# A minibinder against a GAF domain, swap by swap

We began with a 65-residue helical minibinder that laid its first and third helices against a GAF domain-containing protein from the FCB group of bacteria.

Target: MAITVIPFNMPEPMEIPSHLVEQLKSMPADAAVSRAMELLMQIEAADYMVYERVDADGNLQLVEACGKNGPDASLLEALSADGLHGTSLADSTSTLAGQAFGQGSSLLIMGQHDDNKTSPLPPALLTFLLGDSGVGNVGFLYVLTFEDGDRPLGALTLIRQASEGPLNHEQPNLTQAVRLLLAEILAAG

Starting design: MSPKGNDAFNRIMFSDVDPEEAPGEEAEEYLRSLEIFREEEGDELADAVDEQYRRTIRAWKKKNQ

Modelled complex:
């Protein structure tokens, strides 16, 4: 089996506390996403998260990359290595967000790296995920799009190591609720 | 992915069922969901999903021994 890309929709959102909704709505959009990433880390939804945003000029920006202890410089460097951000979304087709918008869907990317096949992941990100060995299972990357109708707003990617498994328990439903709220906030800003 | 396929996928991937050790009803539901997914999306993708999920469960058990 090779690394597989699966277009999908998240399951139904669960309700989130009204005070959390109000907190996120009271913040500038990028700060609201950053706060939401912290909350998702607290429920152990991801080992790493990546936030990409389509700016006012239509260019795809790499806004934040974090691990369990906050910003992760190595992940940010890996995502930046190929110079794939900073241009229009249409030119950023190899980024995580660019792939998802290119397919018109959120994506799950998962599986065992196969040296004989082209990976759907940017090479430096693949190296980051596999570590020094350069082999193994990349785990689960949930590339969750933010949209206002047909207008792309950005994406939040949750990365879970293979040993952590897919999103489970209430994680999928809570993540979907947060995602929908963030899309609303981004569309307004 | 079709709505029926996506629903089956979510039942597989977002459950915490171990199909090798779960009670019969839970294991049967996993297998039923996998067969629905296979019918909707094909053998190759269904095998990939099943293999990745089962690898995950086995890895989790080994880590927590």
């Amino acid at each position: 089996m090779a690394i597989t890309v699966i277009p999908f929709n998240m399951p139904e959102p669960m309700e989130i506390p009204s005070h959390l909704v109000e907190q996120l709505k009271s913040m500038p959009a990028d700060a609201a996403v950053s706060r939401a990433m912290e909350l998702l880390m607290q429920i152990e939804a991801a080992d790493y998260m990546v936030y990409e945003r389509v700016d006012a000029d239509g260019n795809l920006q790499l806004v934040e990359a974090c691990g369990k202890n906050g910003p992760d410089a190595s992940l940010l460097e890996a995502l930046s290595a190929d110079g794939l951000h900073g241009t229009s979304l249409a030119d950023s087709t190899s980024t995580l967000a660019g792939q998802a918008f290119g397919q018109g869907s959120s994506l799950l990317i998962m599986g065992q790296h196969d040296d004989n096949k082209t990976s759907p992941l940017p090479p430096a990100l693949l190296t980051f995920l596999l570590g020094d060995s350069g082999v193994g299972n990349v785990g689960f990357l949930y590339v969750l799009t933010f949209e206002d109708g047909d207008r792309p707003l950005g994406a939040l990617t949750l990365i879970r190591q293979a040993s952590e498994g897919p999103l489970n328990h209430e994680q999928p439903n809570l993540t979907q609720a947060v995602r929908l709220l963030l899309a609303e906030i981004l569309a307004a800003g | 992915m079709s709505p029926k396929g996506n629903d089956a996928f979510n039942r597989i991937m977002f459950s915490d069922v171990d199909p090798e050790e779960a009670p019969g009803e839970e294991a049967e539901e996993y297998l039923r969901s996998l067969e629905i997914f296979r019918e909707e999306e094909g053998d190759e993708l269904a095998d990939a999903v099943d293999e990745q999920y089962r690898r995950t469960i086995r890895a989790w058990k080994k880590k927590n021994q």

Every structure and binding effect here was computed, not measured.

On helix 1, Phe9, Met13 and Phe14 covered a hydrophobic surface that included target Phe8, Leu108, Met110 and Tyr142. Helix 3 ran past target Met110 and Phe140, and its Lys63 formed a salt bridge with target Glu164. Each variant was built from the best design so far, the incumbent, and compared with it.

## Helix 3 and the surface around target Phe140

The first variant combined F9H and Q52V. Phe9 had rested on target Ile6, Phe8 and Leu108, while Gln52 lay against target Met110 and Phe140 and hydrogen-bonded to target Asn137. It ranked lower. No reliable bound structure emerged, though a more polar ring and a missing amide could each have hurt.

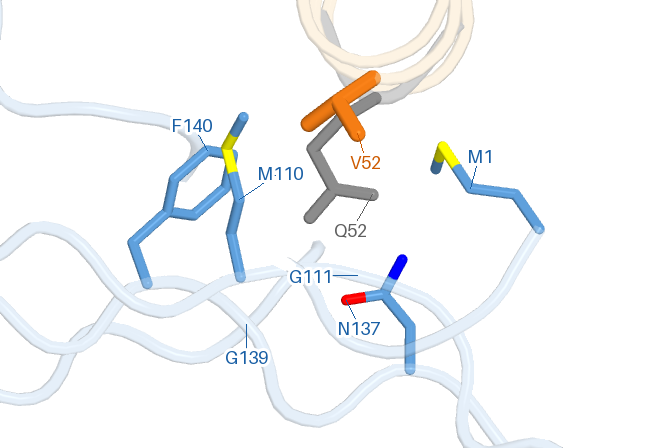
Q52V beside target Met110, Asn137 and Phe140, with the old side chain gray, the new one orange and target residues blue. Throughout, dashed lines are the polar contacts of just the one model drawn; only those that persist from model to model count as bonds in the text.

Next came N6Q and Q52R, replacing that same glutamine and an asparagine bonded to the backbone of target Asn9. The modelled interaction got weaker, and the binder could not be placed with confidence. Perhaps the longer side chains spoiled the hydrogen-bond geometry.

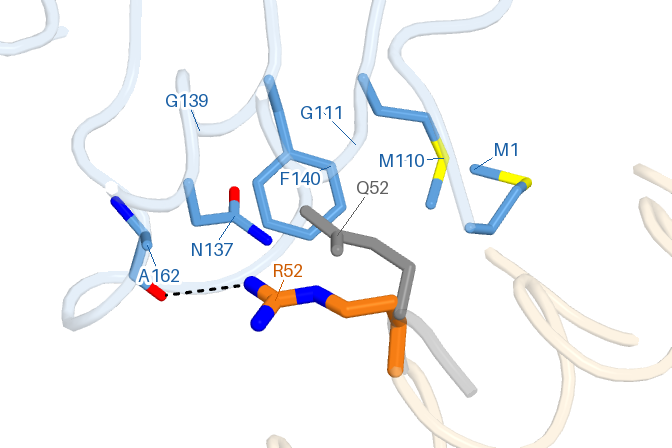
Q52R near target Met110, Asn137, Gly139 and Phe140.

Farther along helix 3 came T56S and W60Q. Thr56 had contacted target Phe140, Gly165 and Pro166, whereas Trp60 only grazed target Ser163. This variant ranked far higher and became the incumbent. Ser56 stayed against target Phe140 and hydrogen-bonded to the target backbone at Ala162 and Gly165. Gln60 bonded to the backbone of target Glu164, and binder Ala59 settled against target Ser163. Smaller polar side chains apparently suited this exposed backbone, although the two contributions were not separated.

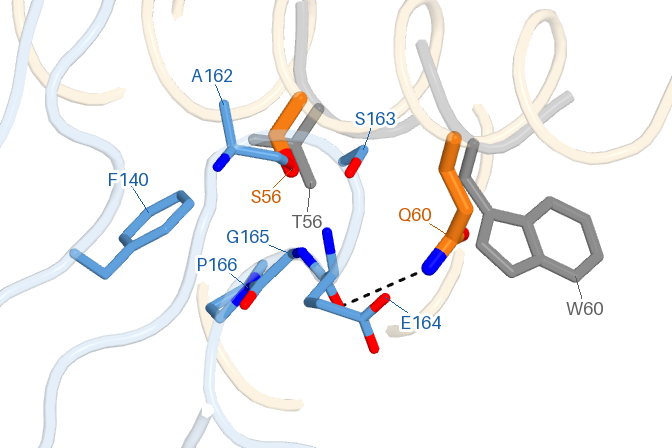
T56S and W60Q beside target Phe140 and the stretch from Ala162 to Pro166.

D50E was then paired with Q60W. Asp50 had no lasting partner on the target, and Gln60 held its backbone bond. The modelled interaction became much weaker. Glu50 found no partner either, and Trp60 again merely brushed target Ser163, so losing the glutamine was the likelier cause.

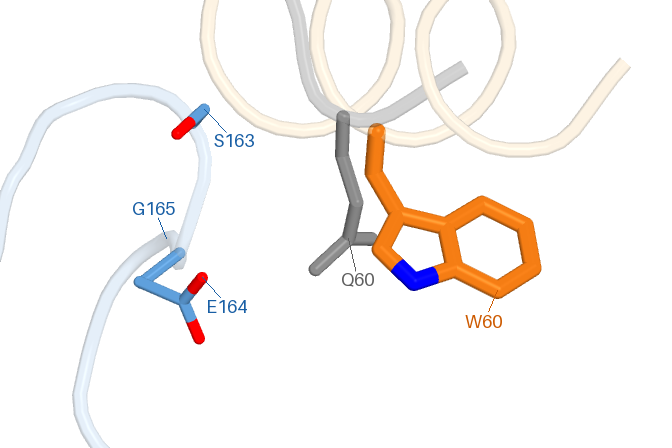
Q60W beside target Ser163, Glu164 and Gly165.

A48Y and R55T replaced an alanine lightly touching target Met1, Thr4 and Met110, and an arginine hydrogen-bonded to target Gln112. The pair was expected to reduce affinity. Tyr48 pressed against the alanine's three neighbours and added backbone bonds, but Thr55 made no stable contact, and binder Val49, Glu51 and Gln52 each lost an interaction. The large ring may have gained its contacts at their expense.

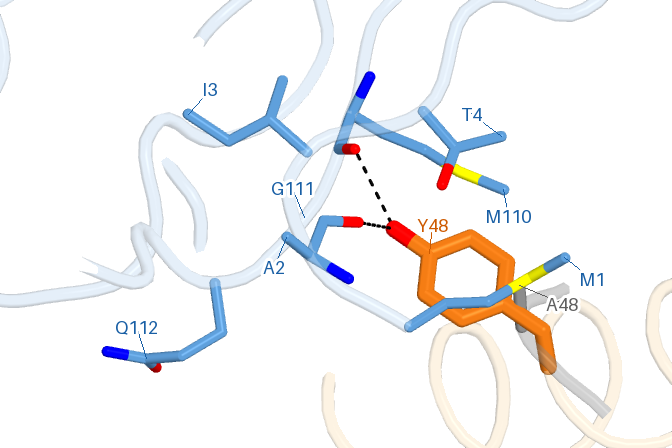
A48Y among target Met1, Ala2, Thr4 and Met110.

## The rim and the patch at target Met110

V17L, in a loop, and I57Q, on helix 3, changed two residues with no persistent target contact. The variant ranked higher, and both swaps were carried forward. Neither new side chain engaged the target. Binder Asp16 gained a hydrogen bond to target His169, but that bond had also appeared in losing variants, so the contacts did not explain the gain.

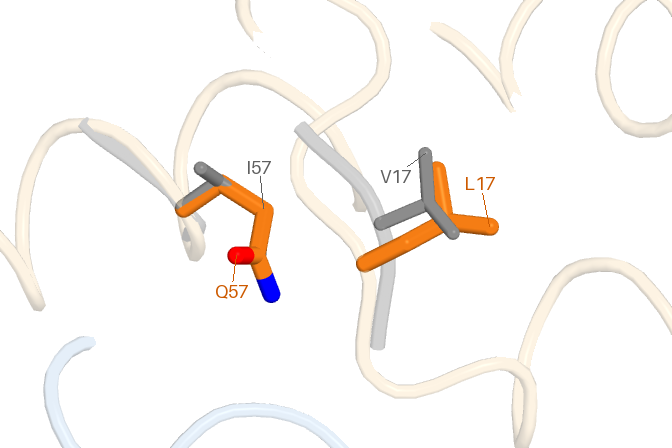
V17L and I57Q, with no target residue close enough to draw.

V49E and E51R altered a valine lying on target Met110 and a glutamate lying on target Met1. The ranking fell sharply. The binder sat differently, with Glu49 unengaged and Arg51 forming a hydrogen bond to target His169 and a salt bridge to target Glu170. A charge facing the greasy methionine may have disfavored the original arrangement.

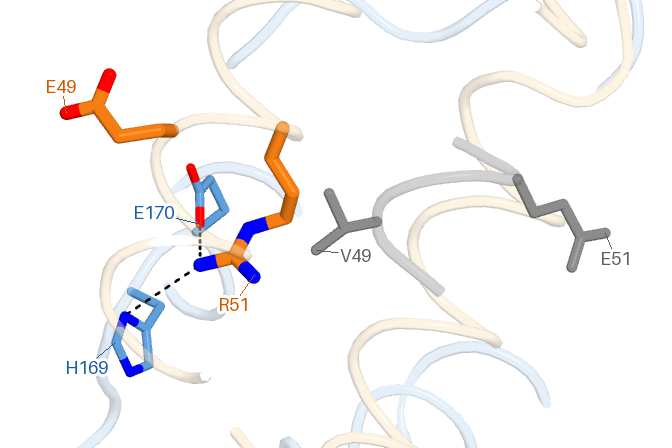
E51R and V49E with target His169 and Glu170, the old binder laid onto the new pose.

E28R arrived with R55I. Glu28, on helix 2, had no steady partner, and Arg55 by now only skimmed target Gln112 and Asn137. The modelled interaction got stronger, giving us a new incumbent. Arg28 stayed out of contact, and Ile55 skimmed the same pair. Binder Ser56 regained a backbone bond to target Ala162, while Gln60 traded its hydrogen bond for packing against target Glu164 and Gly165. Helix 3 may have settled differently, but neither swap could be credited alone.

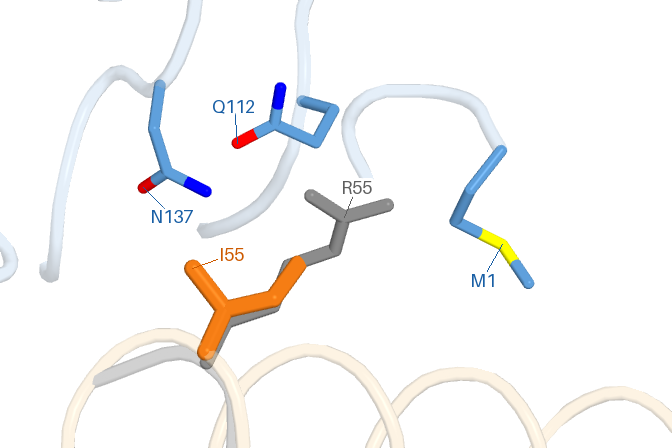
R55I near target Met1, Gln112 and Asn137.

## The contact faces of helices 1 and 3

N6I and S56Y replaced two residues that bonded to the target backbone, at Asn9 and Ala162 respectively. This variant ranked far lower and gave no trustworthy pose. Isoleucine's side chain cannot hydrogen-bond, and tyrosine was plausibly too large for the serine's space.

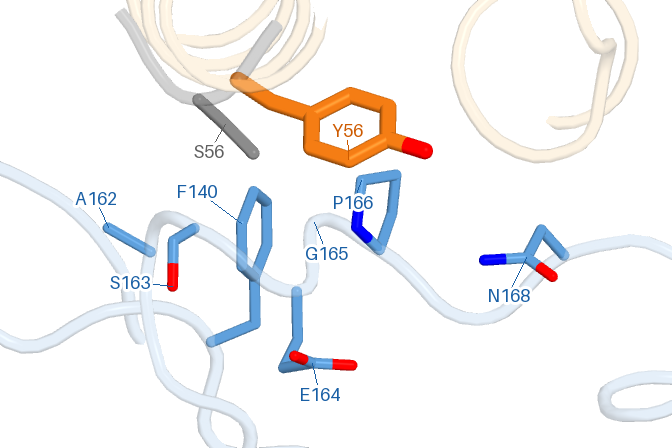
S56Y beside target Phe140, Ala162, Gly165 and Pro166.

On helix 1 came M13I and F14Y. Met13 had spanned target Leu108, Met110, Phe140 and Pro166, and Phe14 had nestled among target Phe8, Pro11, Tyr142, Leu167 and Pro172. The swaps were expected to reduce affinity greatly. Ile13 kept only target Pro166, and Tyr14 lost target Phe8. The short, branched isoleucine probably lacked methionine's reach, though the added hydroxyl may also have mattered.

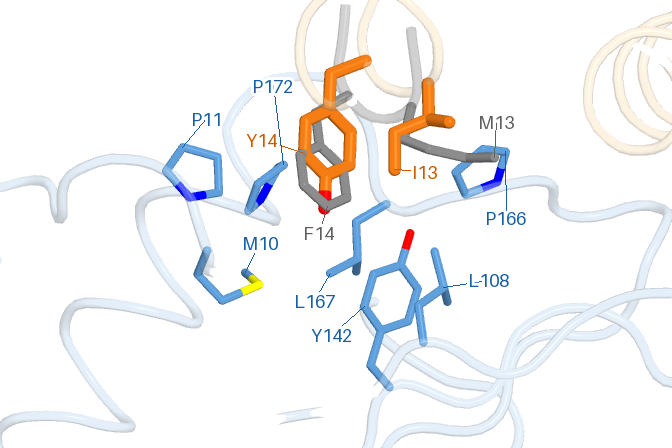
F14Y and M13I among target Pro11, Leu108, Tyr142, Pro166 and Leu167.

Q52E and Q60W exchanged two glutamines. Gln52 had bonded to target Asn137 and the backbone of target Gly139, and Gln60 had lain along target Ser163 to Gly165. The modelled interaction weakened greatly. Glu52 kept its contacts except the backbone bond, perhaps because a carboxylate cannot donate a hydrogen bond. Trp60 hardly reached target Ser163, and binder Ser56 lost its bond to target Ala162.

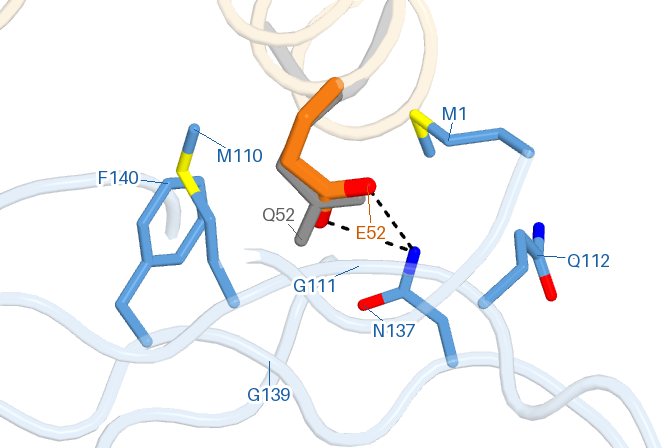
Q52E beside target Met110, Asn137, Gly139 and Phe140.

N6F and F9M changed the asparagine bonded to target Asn9 and the ring resting on target Ile6, Phe8 and Leu108. The result ranked far below the incumbent. With no dependable pose, we could only suspect the loss of the amide, the flat ring at position 9, or both.

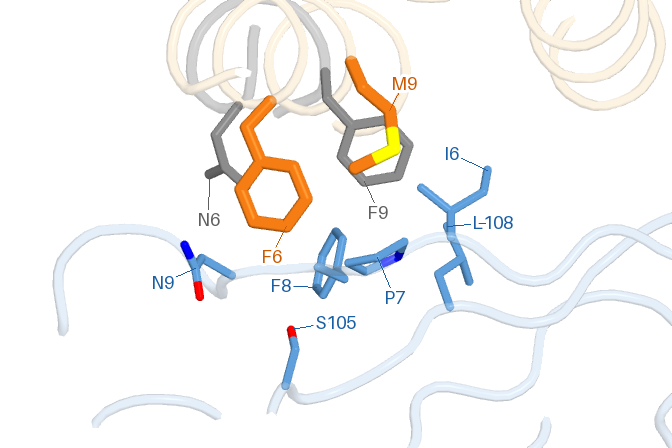
N6F and F9M near target Ile6, Phe8, Asn9 and Leu108.

M13L came with L45M. Met13 had bridged its four hydrophobic partners, while Leu45 just brushed target Thr4 and Ile6. Predicted affinity dropped steeply, and the binder's placement was uncertain. Leucine is also hydrophobic, so methionine's unbranched shape may have mattered at position 13, though L45M could have shared the blame.

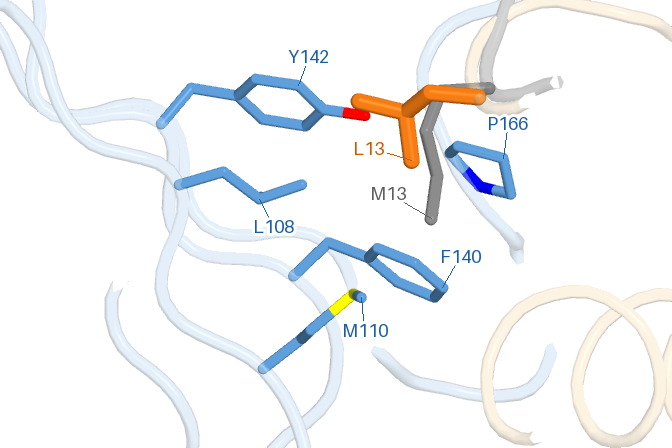
M13L among target Leu108, Met110, Phe140 and Pro166.

M1Y and Q60V changed opposite ends of the binder. Its Met1 had lightly touched target Ile6, Pro7 and Phe8, and Gln60 had followed target Ser163 to Gly165. The variant ranked much lower. Tyr1 leaned on target Pro7, but Val60 made only glancing contact with the glutamine's partners. Like tryptophan, valine seemed a poor substitute for a flexible polar side chain.

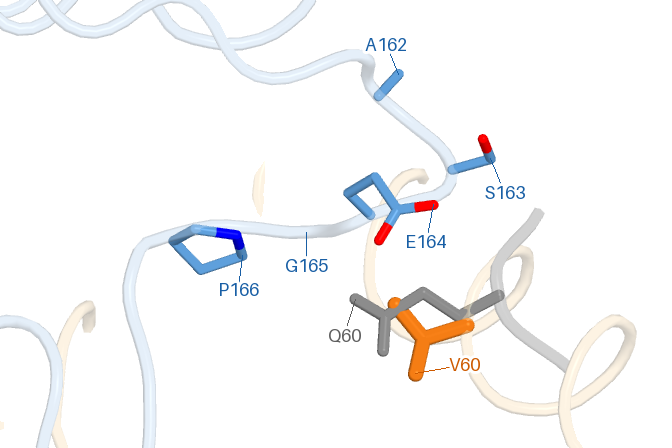
Q60V beside target Ser163, Glu164 and Gly165.

N6Q and M13I, each seen earlier with another partner, now changed the backbone bond to target Asn9 and the methionine bridge together. The modelled interaction was far weaker. Gln6 preserved the bond and also touched target Phe8, whereas Ile13 lost target Met110. Binder Asn10, Ala48 and Gln52 each lost a packing contact too, suggesting a poorer fit across both helices.

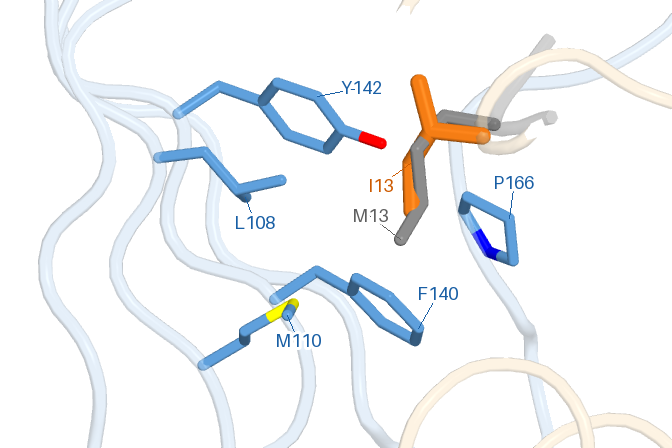
M13I among target Leu108, Met110, Phe140 and Pro166.

F9Y and N10W replaced the ring on target Ile6, Phe8 and Leu108, and an asparagine that touched target Pro11 and bonded to the backbone of target Asn9. The pair ranked lower. Trp10 retained the bond and spread across target Phe8, Met10, Pro11, Leu167 and Pro172. However, Tyr9 kept only target Leu108, and binder Phe14 lost target Pro11 and Tyr142. The tryptophan may have competed for surface that Phe14 already covered.

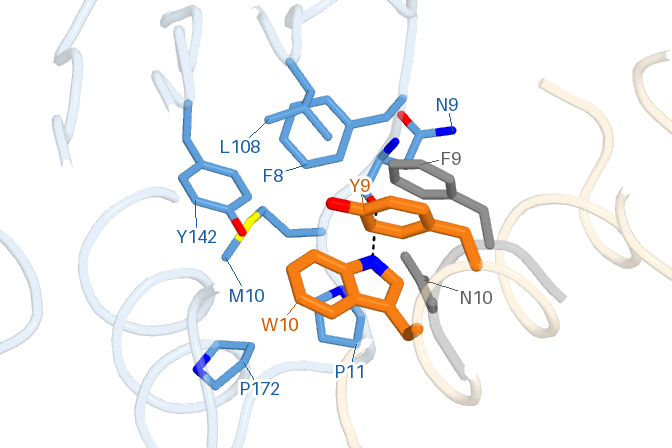
N10W and F9Y near target Phe8, Asn9, Pro11, Leu108 and Pro172.

## The whole interface

The best design carried V17L, E28R, R55I, T56S, I57Q and W60Q. It ranked far higher than the start, and its interface was predicted with confidence.

Final design: MSPKGNDAFNRIMFSDLDPEEAPGEEAREYLRSLEIFREEEGDELADAVDEQYRISQRAQKKKNQ

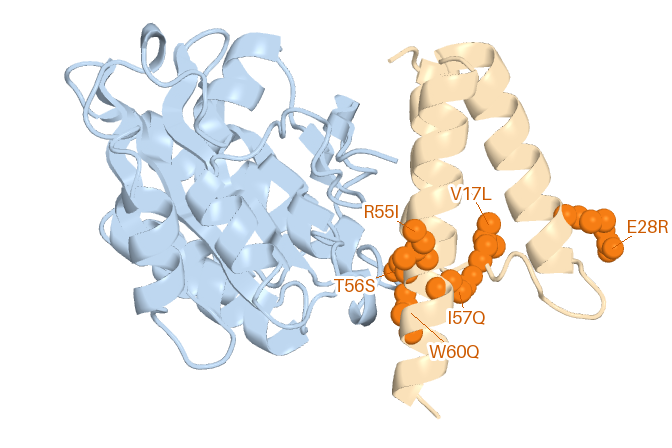
The final complex, with the target pale blue, the binder pale orange and side chains that differ from the start as orange spheres.

So what did this target want? Because swaps came in pairs, the lessons for single positions remained inferences. On helix 1, the predictions favored phenylalanines at 9 and 14 and a long, unbranched methionine at 13 over the hydrophobic surface, with asparagines at 6 and 10 bonding to the backbone of target Asn9.

On helix 3, they favored a small Ala48, a nonpolar Val49 against target Met110, and a neutral Gln52 reaching target Asn137 and Gly139. Along target Ala162 to Gly165, they preferred a small polar Ser56 and a flexible Gln60, with Lys63 retaining its salt bridge to target Glu164.

The predictions disfavored variants with charge at binder positions 49 or 52, branching at 13, replacements for either phenylalanine, hydrophobic residues at 6 or 60, or large rings at 10, 48 or 56, even when a ring added contacts of its own.